The target was a glutaredoxin domain-containing protein from Marinococcus.

Target sequence: MNYEVQIFTQPNCSSCAKVKGWFQENRISYIEKDIVNDPQANQEFGALNEKFVPITIITADDKRHQVVGPNLKKIKTIVTATGISGQSH

Starting nanobody, numbered sequentially along the chain: EVQLVESGGGLVQTGDSLRLSCAASGSLDDFFEMAWFRQAPGKQRELVARVYSDGNTYYADFAKVRFTISRDTAKQTVYLQMSSLRPEDTAVYYCAVADDDGPYWGQGTQVTVSS

Every structure and binding outcome here was estimated by computation, and none was measured.

## Trial 1: Tyr52Arg and Asp100Leu

The first trial paired Tyr52Arg in the binder's CDR2 loop with Asp100Leu in CDR3. Tyr52 had hydrogen-bonded to target Gln10 and rested against Cys13, while Asp100 lay against target Asn71.

The predicted effect was strongly negative, and the starting design remained the current lead. The variant could not be placed reliably on the target, so its contacts were unknown. Losing the aromatic ring, or putting a greasy leucine beside a polar asparagine, could have been responsible.

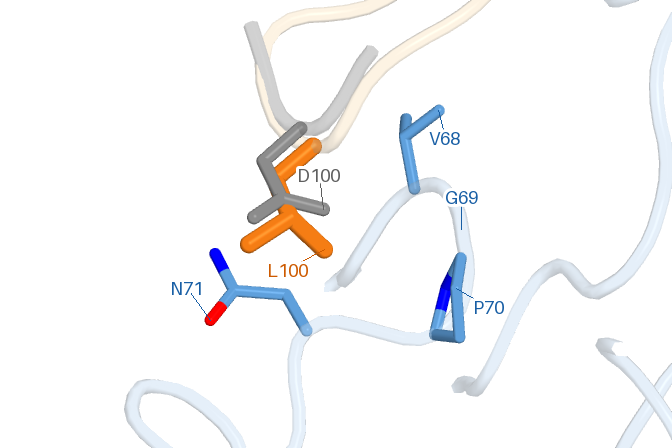
Asp100Leu is laid onto the earlier pose, with the old side chain gray, the new one orange, and target Val68, Gly69, Pro70 and Asn71 blue. Here and below, any dashes link polar atoms that lie close in one sampled model; the description keeps to bonds found in a majority of the models.

## Trial 2: Ala96Glu and Asp99Tyr

Next came Ala96Glu and Asp99Tyr, both in CDR3. Ala96 had sat against the ring of target Phe52, whereas Asp99 only grazed target Val68.

The calculation heavily disfavored the pair and gave no dependable structure. Pressing a charged glutamate against a hydrophobic ring seemed a likely cost, though the tyrosine may also have contributed.

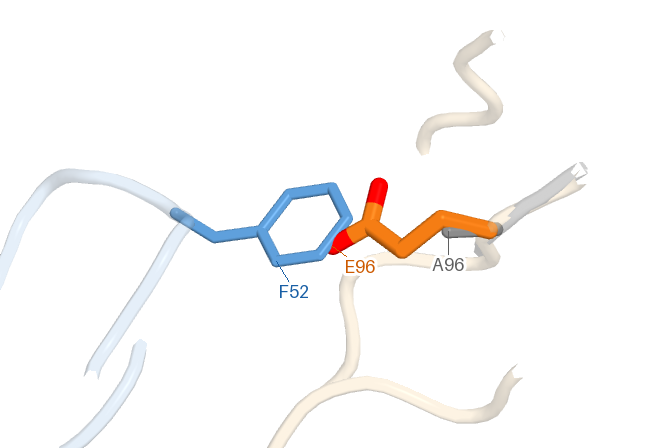
Ala96Glu is overlaid on the earlier pose beside target Phe52.

## Trial 3: Tyr52Met and Asp54Glu

In CDR2, Tyr52Met removed the ring that met target Gln10 and Cys13, and Asp54Glu lengthened a side chain that hydrogen-bonded to target Ser14.

Together they were predicted to impair binding, and neither was kept. The new contacts were uncertain. Flexible methionine may have been a poor substitute for a flat ring, or glutamate may have overreached the serine.

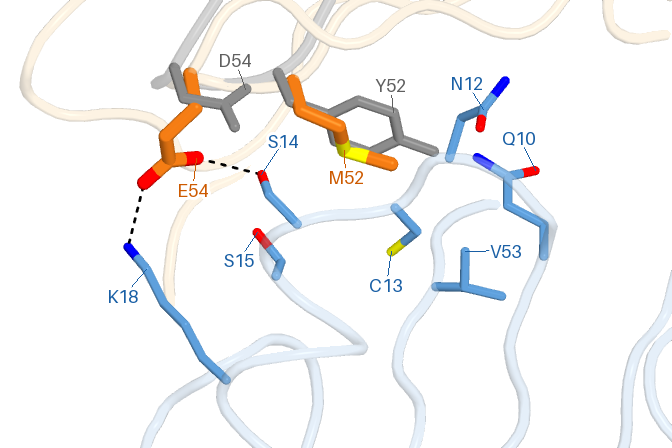
Tyr52Met and Asp54Glu appear with target Gln10, Asn12, Cys13 and Ser14.

## Trial 4: Ala98Tyr

Ala98Tyr enlarged another CDR3 alanine that touched target Phe52.

Its predicted effect was negative, so the alanine stayed. No trustworthy pose emerged. Aromatic rings can pack well together, but they need room, and this position probably offered too little.

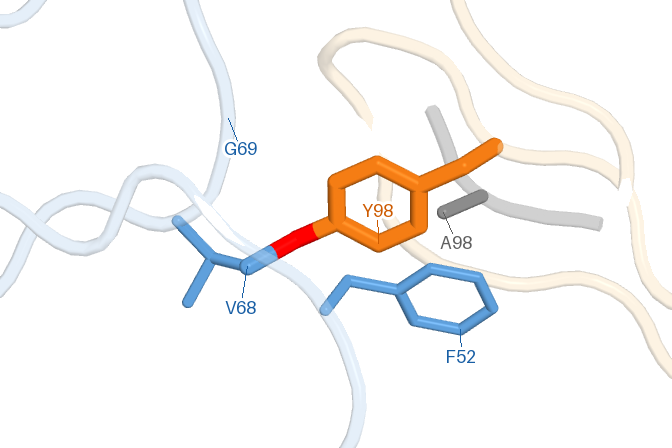
Ala98Tyr is shown with target Phe52, Val68 and Gly69.

## Trial 5: Arg50Tyr

Arg50Tyr replaced a CDR2 arginine that leaned on target Gln10 and hydrogen-bonded to the backbone of target Lys51.

Predicted binding was essentially unchanged, and the current lead stood. Tyrosine preserved those contacts and also touched target Phe52, while the backbone of binder Thr57 gained a hydrogen bond to target Asn12. The positive charge therefore seemed dispensable, although the contacts did not explain why the additions brought no benefit.

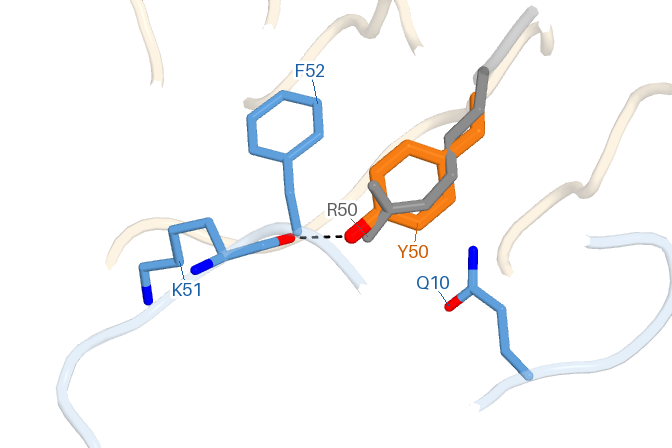
Arg50Tyr is drawn among target Gln10, Lys51 and Phe52.

## Trial 6: Phe32Thr and Ala35Met

This trial changed CDR1 through Phe32Thr and Ala35Met. Phe32 had covered target Gly69 and Pro70, and Ala35 had touched target Phe52.

The combination was predicted to impair binding severely and was dropped, with its pose unresolved. Threonine may have been too small to cover the glycine and proline, or methionine too large for the alanine's space.

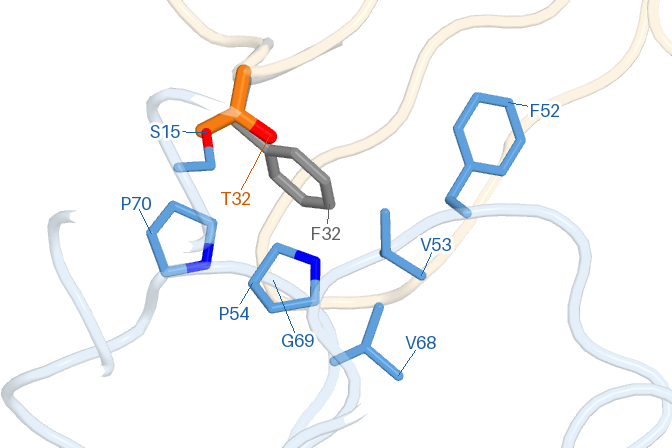
Phe32Thr is superimposed on the earlier pose near target Gly69 and Pro70.

## Trial 7: Ala35Trp and Tyr52Lys

Ala35Trp put the largest side chain where a methyl group had met target Phe52. Alongside it, Tyr52Lys replaced the binder's ring at target Gln10 and Cys13 with a flexible, charged chain.

The calculation strongly disfavored this variant and could not position it with confidence. Crowding at position 35 and loss of ring packing at position 52 were both plausible, but the trial could not separate them.

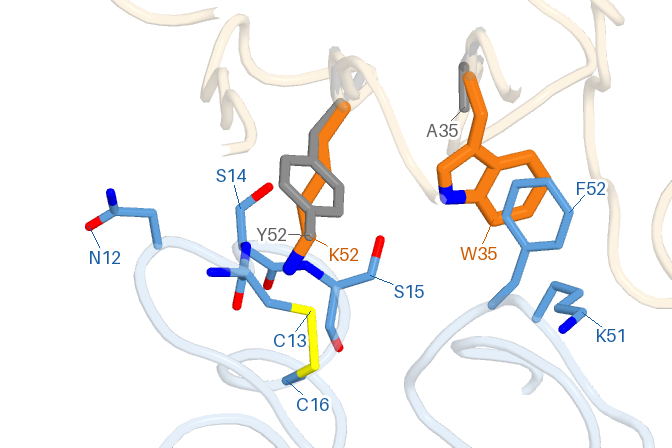
Tyr52Lys and Ala35Trp are laid onto the earlier pose with target Asn12, Cys13, Lys51 and Phe52.

## Trial 8: Asp100Glu

Asp100Glu added a methylene group to the CDR3 residue lying against target Asn71.

The predicted effect was neutral, and aspartate was retained. Glutamate touched the same asparagine, suggesting that this spot tolerated extra length when the charge was preserved.

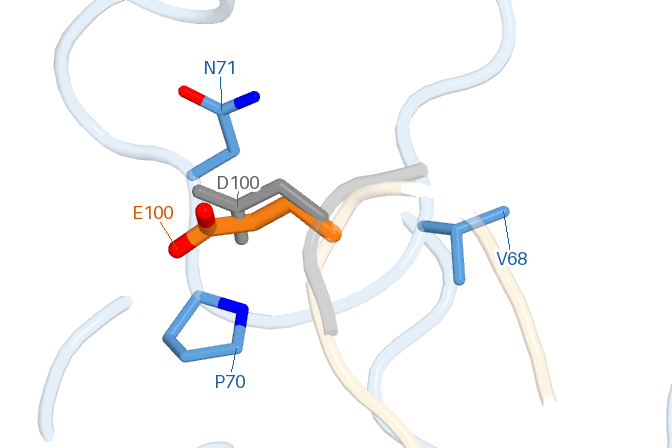
Asp100Glu appears beside target Val68, Pro70 and Asn71.

## Trial 9: Ser53Arg

Ser53Arg altered a CDR2 serine that had no consistent contact with the target.

The calculation was about indifferent, leaving the starting design as the current lead. Arginine ended up near target Lys18, another positive charge. It apparently found no useful partner, and its flexibility may have limited the repulsion.

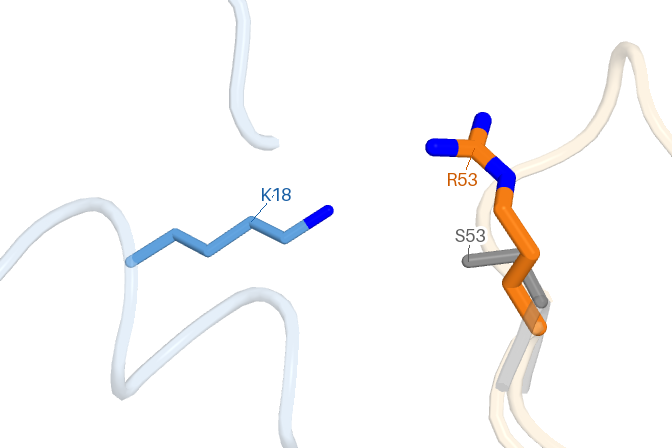
Ser53Arg is shown with target Lys18.

## Trial 10: Phe32Tyr and Tyr58Trp

Phe32Tyr added a hydroxyl to the CDR1 ring over target Gly69 and Pro70. Tyr58Trp enlarged a CDR2 ring that only brushed target Gln10, Pro11 and Val36.

The pair was predicted to improve binding and became the current lead. Tyr32 kept its predecessor's contacts and reached target Ser15, while Trp58 settled against Val36. A hydroxyl suits a serine neighbor, and a broad indole suits a hydrophobic valine, so either mutation or both could have supplied the gain.

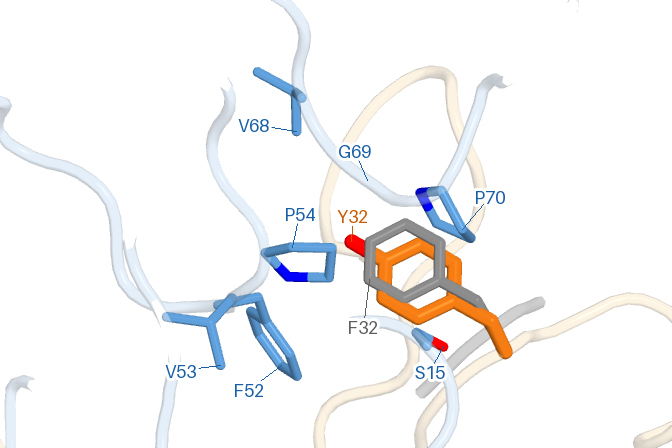
Phe32Tyr is drawn with target Ser15, Gly69 and Pro70.

## Trial 11: Tyr52Phe

Tyr52Phe removed the hydroxyl from a CDR2 ring. In the current lead, that tyrosine lay against target Asn12 and Cys13 and no longer hydrogen-bonded to Gln10.

The predicted effect was positive, and the mutation was carried forward. The binder's new Phe52 contacted target Gln10, Asn12 and Cys13. Nearby, binder Ser53 gained a hydrogen bond to target Ser14, the backbone of binder Thr57 bonded to target Asn12, and binder Trp58 reached target Gln10. Keeping the ring while shedding its hydroxyl probably let the whole loop sit more snugly.

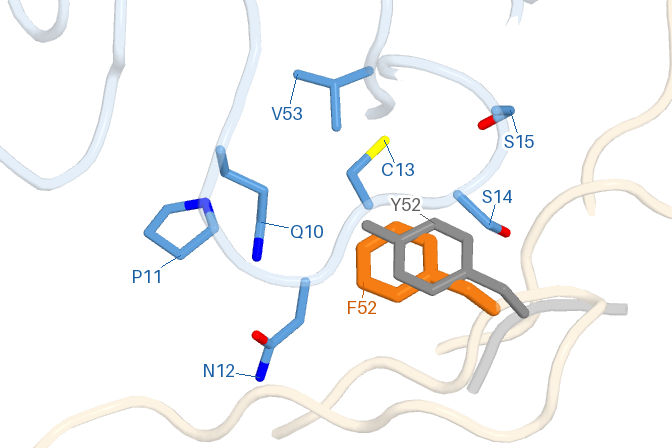
Tyr52Phe appears against target Gln10, Asn12, Cys13 and Ser14.

## Trial 12: Glu33Gln

Glu33Gln exchanged an acid for a similarly sized amide at a CDR1 position touching target Phe52.

The calculation favored it, making this variant the current lead. Gln33 stayed against the ring and added a hydrogen bond to the backbone of target Val53, although binder Asp54 lost its hydrogen bond to target Ser14. Unlike a carboxylate, an amide can donate a hydrogen bond. That ability, along with removing a charge beside a hydrophobic ring, likely outweighed the loss.

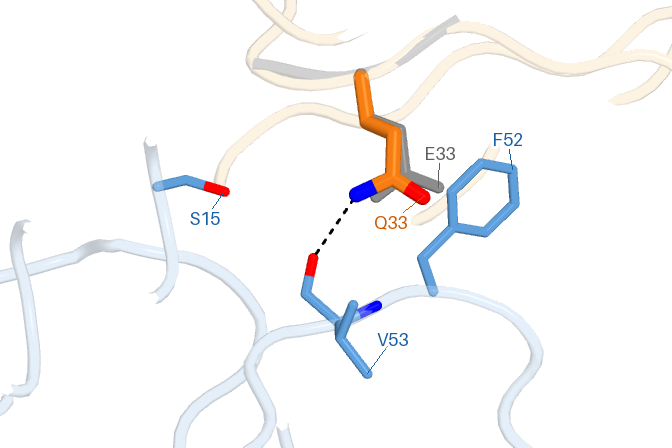
Glu33Gln is shown with target Ser15, Phe52 and Val53.

## Trial 13: Gln33Phe and Arg50Thr

Gln33Phe replaced the amide that met target Phe52 and the Val53 backbone. Arg50Thr shortened a side chain that by then hydrogen-bonded to target Gln10 and the Lys51 backbone.

The predicted effect was sharply negative, and both were discarded. There was no reliable structure to inspect, but phenylalanine could not have supplied the amide's hydrogen bond, and threonine was probably too short to reach arginine's partners.

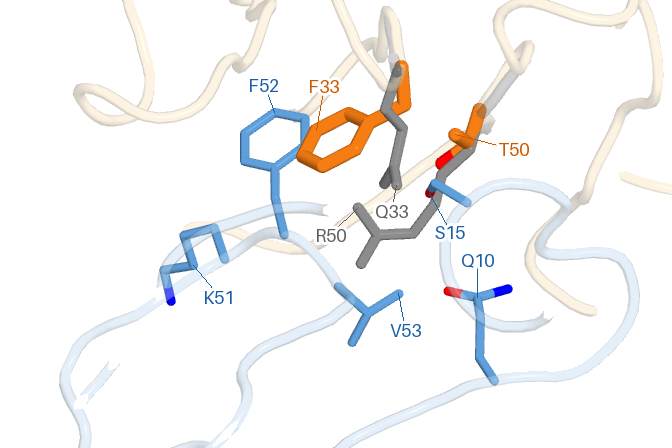
Gln33Phe and Arg50Thr are overlaid on the earlier pose with target Gln10, Lys51, Phe52 and Val53.

## Trial 14: Tyr32Pro

Tyr32Pro removed the CDR1 aromatic ring spanning target Ser15, Gly69 and Pro70.

This mutation was predicted to impair binding greatly, and it left the binder's placement uncertain. Proline offers less surface and constrains the backbone, so it may have both uncovered the patch and distorted the loop. The result fitted a preference for an aromatic residue here.

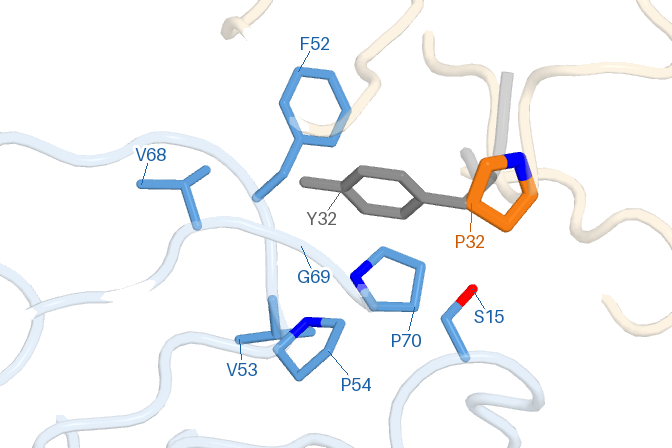
Tyr32Pro is drawn near target Ser15, Gly69 and Pro70.

## Trial 15: Ala35His

Ala35His introduced a polar ring where the CDR1 alanine touched target Phe52.

It was strongly disfavored by the calculation, which yielded no convincing pose. Methionine and tryptophan had been tried here only with other mutations, whereas histidine isolated the position. All three results were consistent with a tight space that suited a very small side chain.

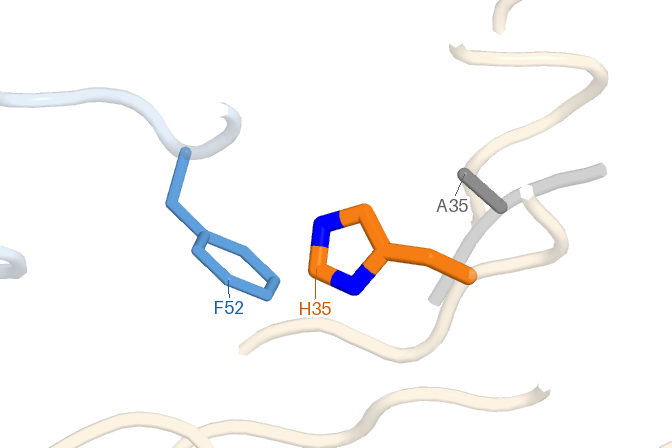
Ala35His appears next to target Phe52.

## Trial 16: Asp54Gln

Asp54Gln put a longer, neutral side chain in place of the CDR2 aspartate resting on target Ser14.

The predicted effect was negative, so the current lead held. Gln54 still touched Ser14, and binder Asn56 gained contact with target Asn12, so the contacts did not explain the decline. Taken with the earlier variant containing glutamate, it tentatively suggested a preference for aspartate's shorter reach.

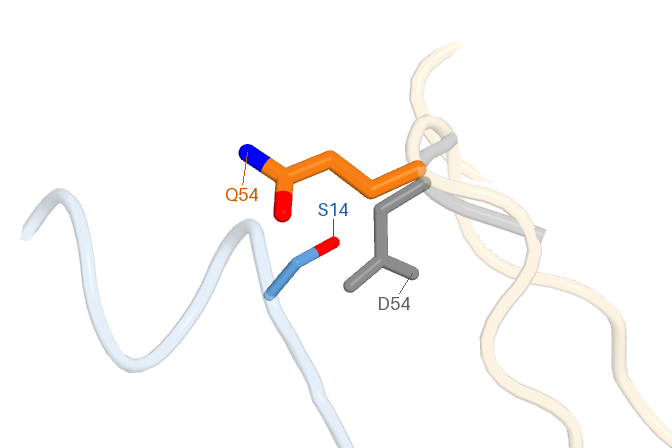
Asp54Gln is shown beside target Ser14.

## Trial 17: Gly102Tyr

Gly102Tyr added a large ring at a CDR3 position with no lasting target contact.

The calculation predicted that it would badly impair binding, and no clear pose was obtained. Lost side-chain contacts could not account for this. Glycine permits backbone shapes that other residues resist, so tyrosine may have reshaped the loop, including neighboring Pro103, which touched target Phe52.

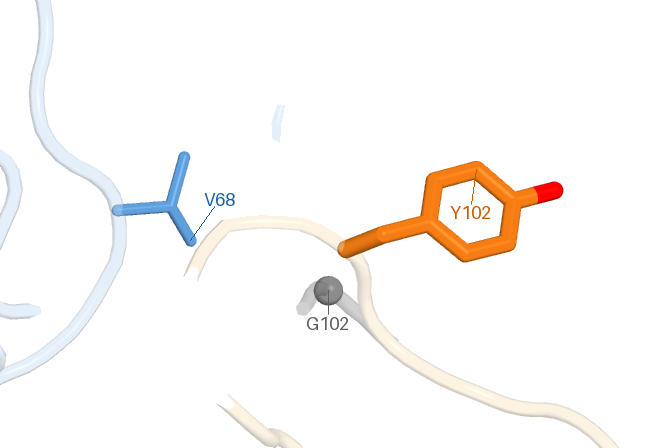
Gly102Tyr is drawn with target Val68.

## Trial 18: Phe52Arg

Phe52Arg replaced the binder's CDR2 ring lying across target Gln10, Asn12 and Cys13.

A large negative effect was predicted, and phenylalanine stayed. The new contacts could not be established, but this time arginine had been tested alone. A flexible, charged chain apparently could not reproduce the ring's flat packing, in keeping with the earlier lysine and arginine variants.

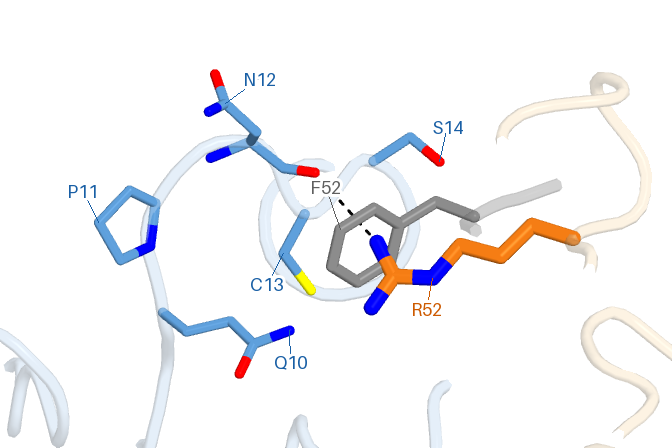
The binder's Phe52Arg appears with target Gln10, Asn12 and Cys13.

## Trial 19: Phe52Pro and Val97Tyr

Phe52Pro took the same binder ring away from target Gln10, Asn12 and Cys13. It came with Val97Tyr, at a CDR3 position that only skimmed the target's own Phe52.

The calculation heavily disfavored the pair and left the complex poorly defined. Proline may have sacrificed packing and bent CDR2, although the added bulk in CDR3 could also have mattered.

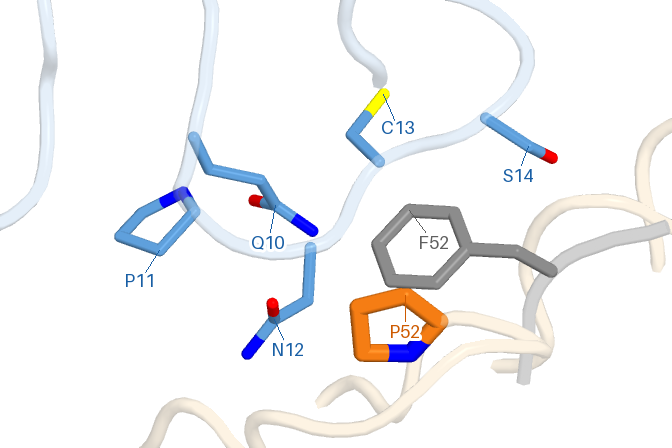
The binder's Phe52Pro is shown with target Gln10, Asn12 and Cys13.

## The final design and the target's preferences

The best design overall came from trial 12 and carried Phe32Tyr, Glu33Gln, Tyr52Phe and Tyr58Trp. The calculation favored it over the start by a wide margin, with moderate confidence in the modelled interface.

Final sequence: EVQLVESGGGLVQTGDSLRLSCAASGSLDDFYQMAWFRQAPGKQRELVARVFSDGNTWYADFAKVRFTISRDTAKQTVYLQMSSLRPEDTAVYYCAVADDDGPYWGQGTQVTVSS

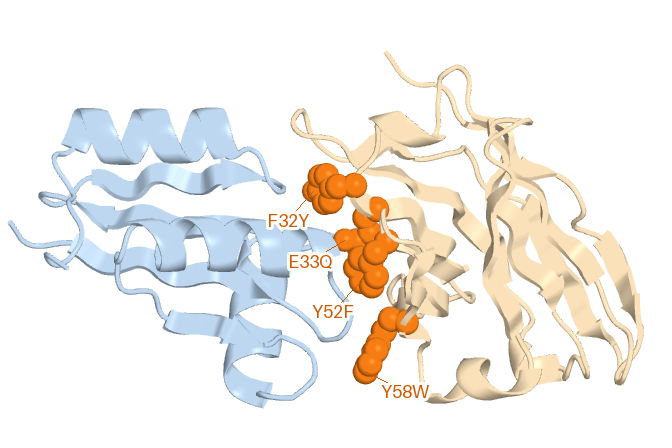
The whole final complex shows the target in pale blue and the binder in pale orange, with side chains that differ from the start as orange spheres.

So what did this target want? The predictions favored a close fit around target Phe52, formed by binder Gln33, Ala35, Phe37, Ala96, Ala98 and Pro103, with framework residues Phe37 and Trp105 against target Lys51. Small side chains were preferred at binder positions 35 and 98, and possibly 96. Position 33 did best with a neutral amide that could bond to the target backbone.

Around that center, the predictions favored aromatic binder residues: tyrosine at 32 over target Ser15, Gly69 and Pro70, phenylalanine at 52 over target Gln10, Asn12 and Cys13, and tryptophan at 58 over target Gln10, Pro11 and Val36. The mutations at 32 and 58 were only assessed together.

Polar contacts completed the interface. Binder position 50 accepted arginine or tyrosine, each able to reach the backbone of target Lys51. Binder Ser53 and Asp54 met target Ser14, the Thr57 backbone bonded to target Asn12, and either acidic residue served at position 100 beside target Asn71.

The predictions argued against crowding the binder's alanines, removing its aromatic rings at 32 or 52, lengthening Asp54 or putting bulk on Gly102. They favored modest changes that preserved the existing shape and refined its chemistry.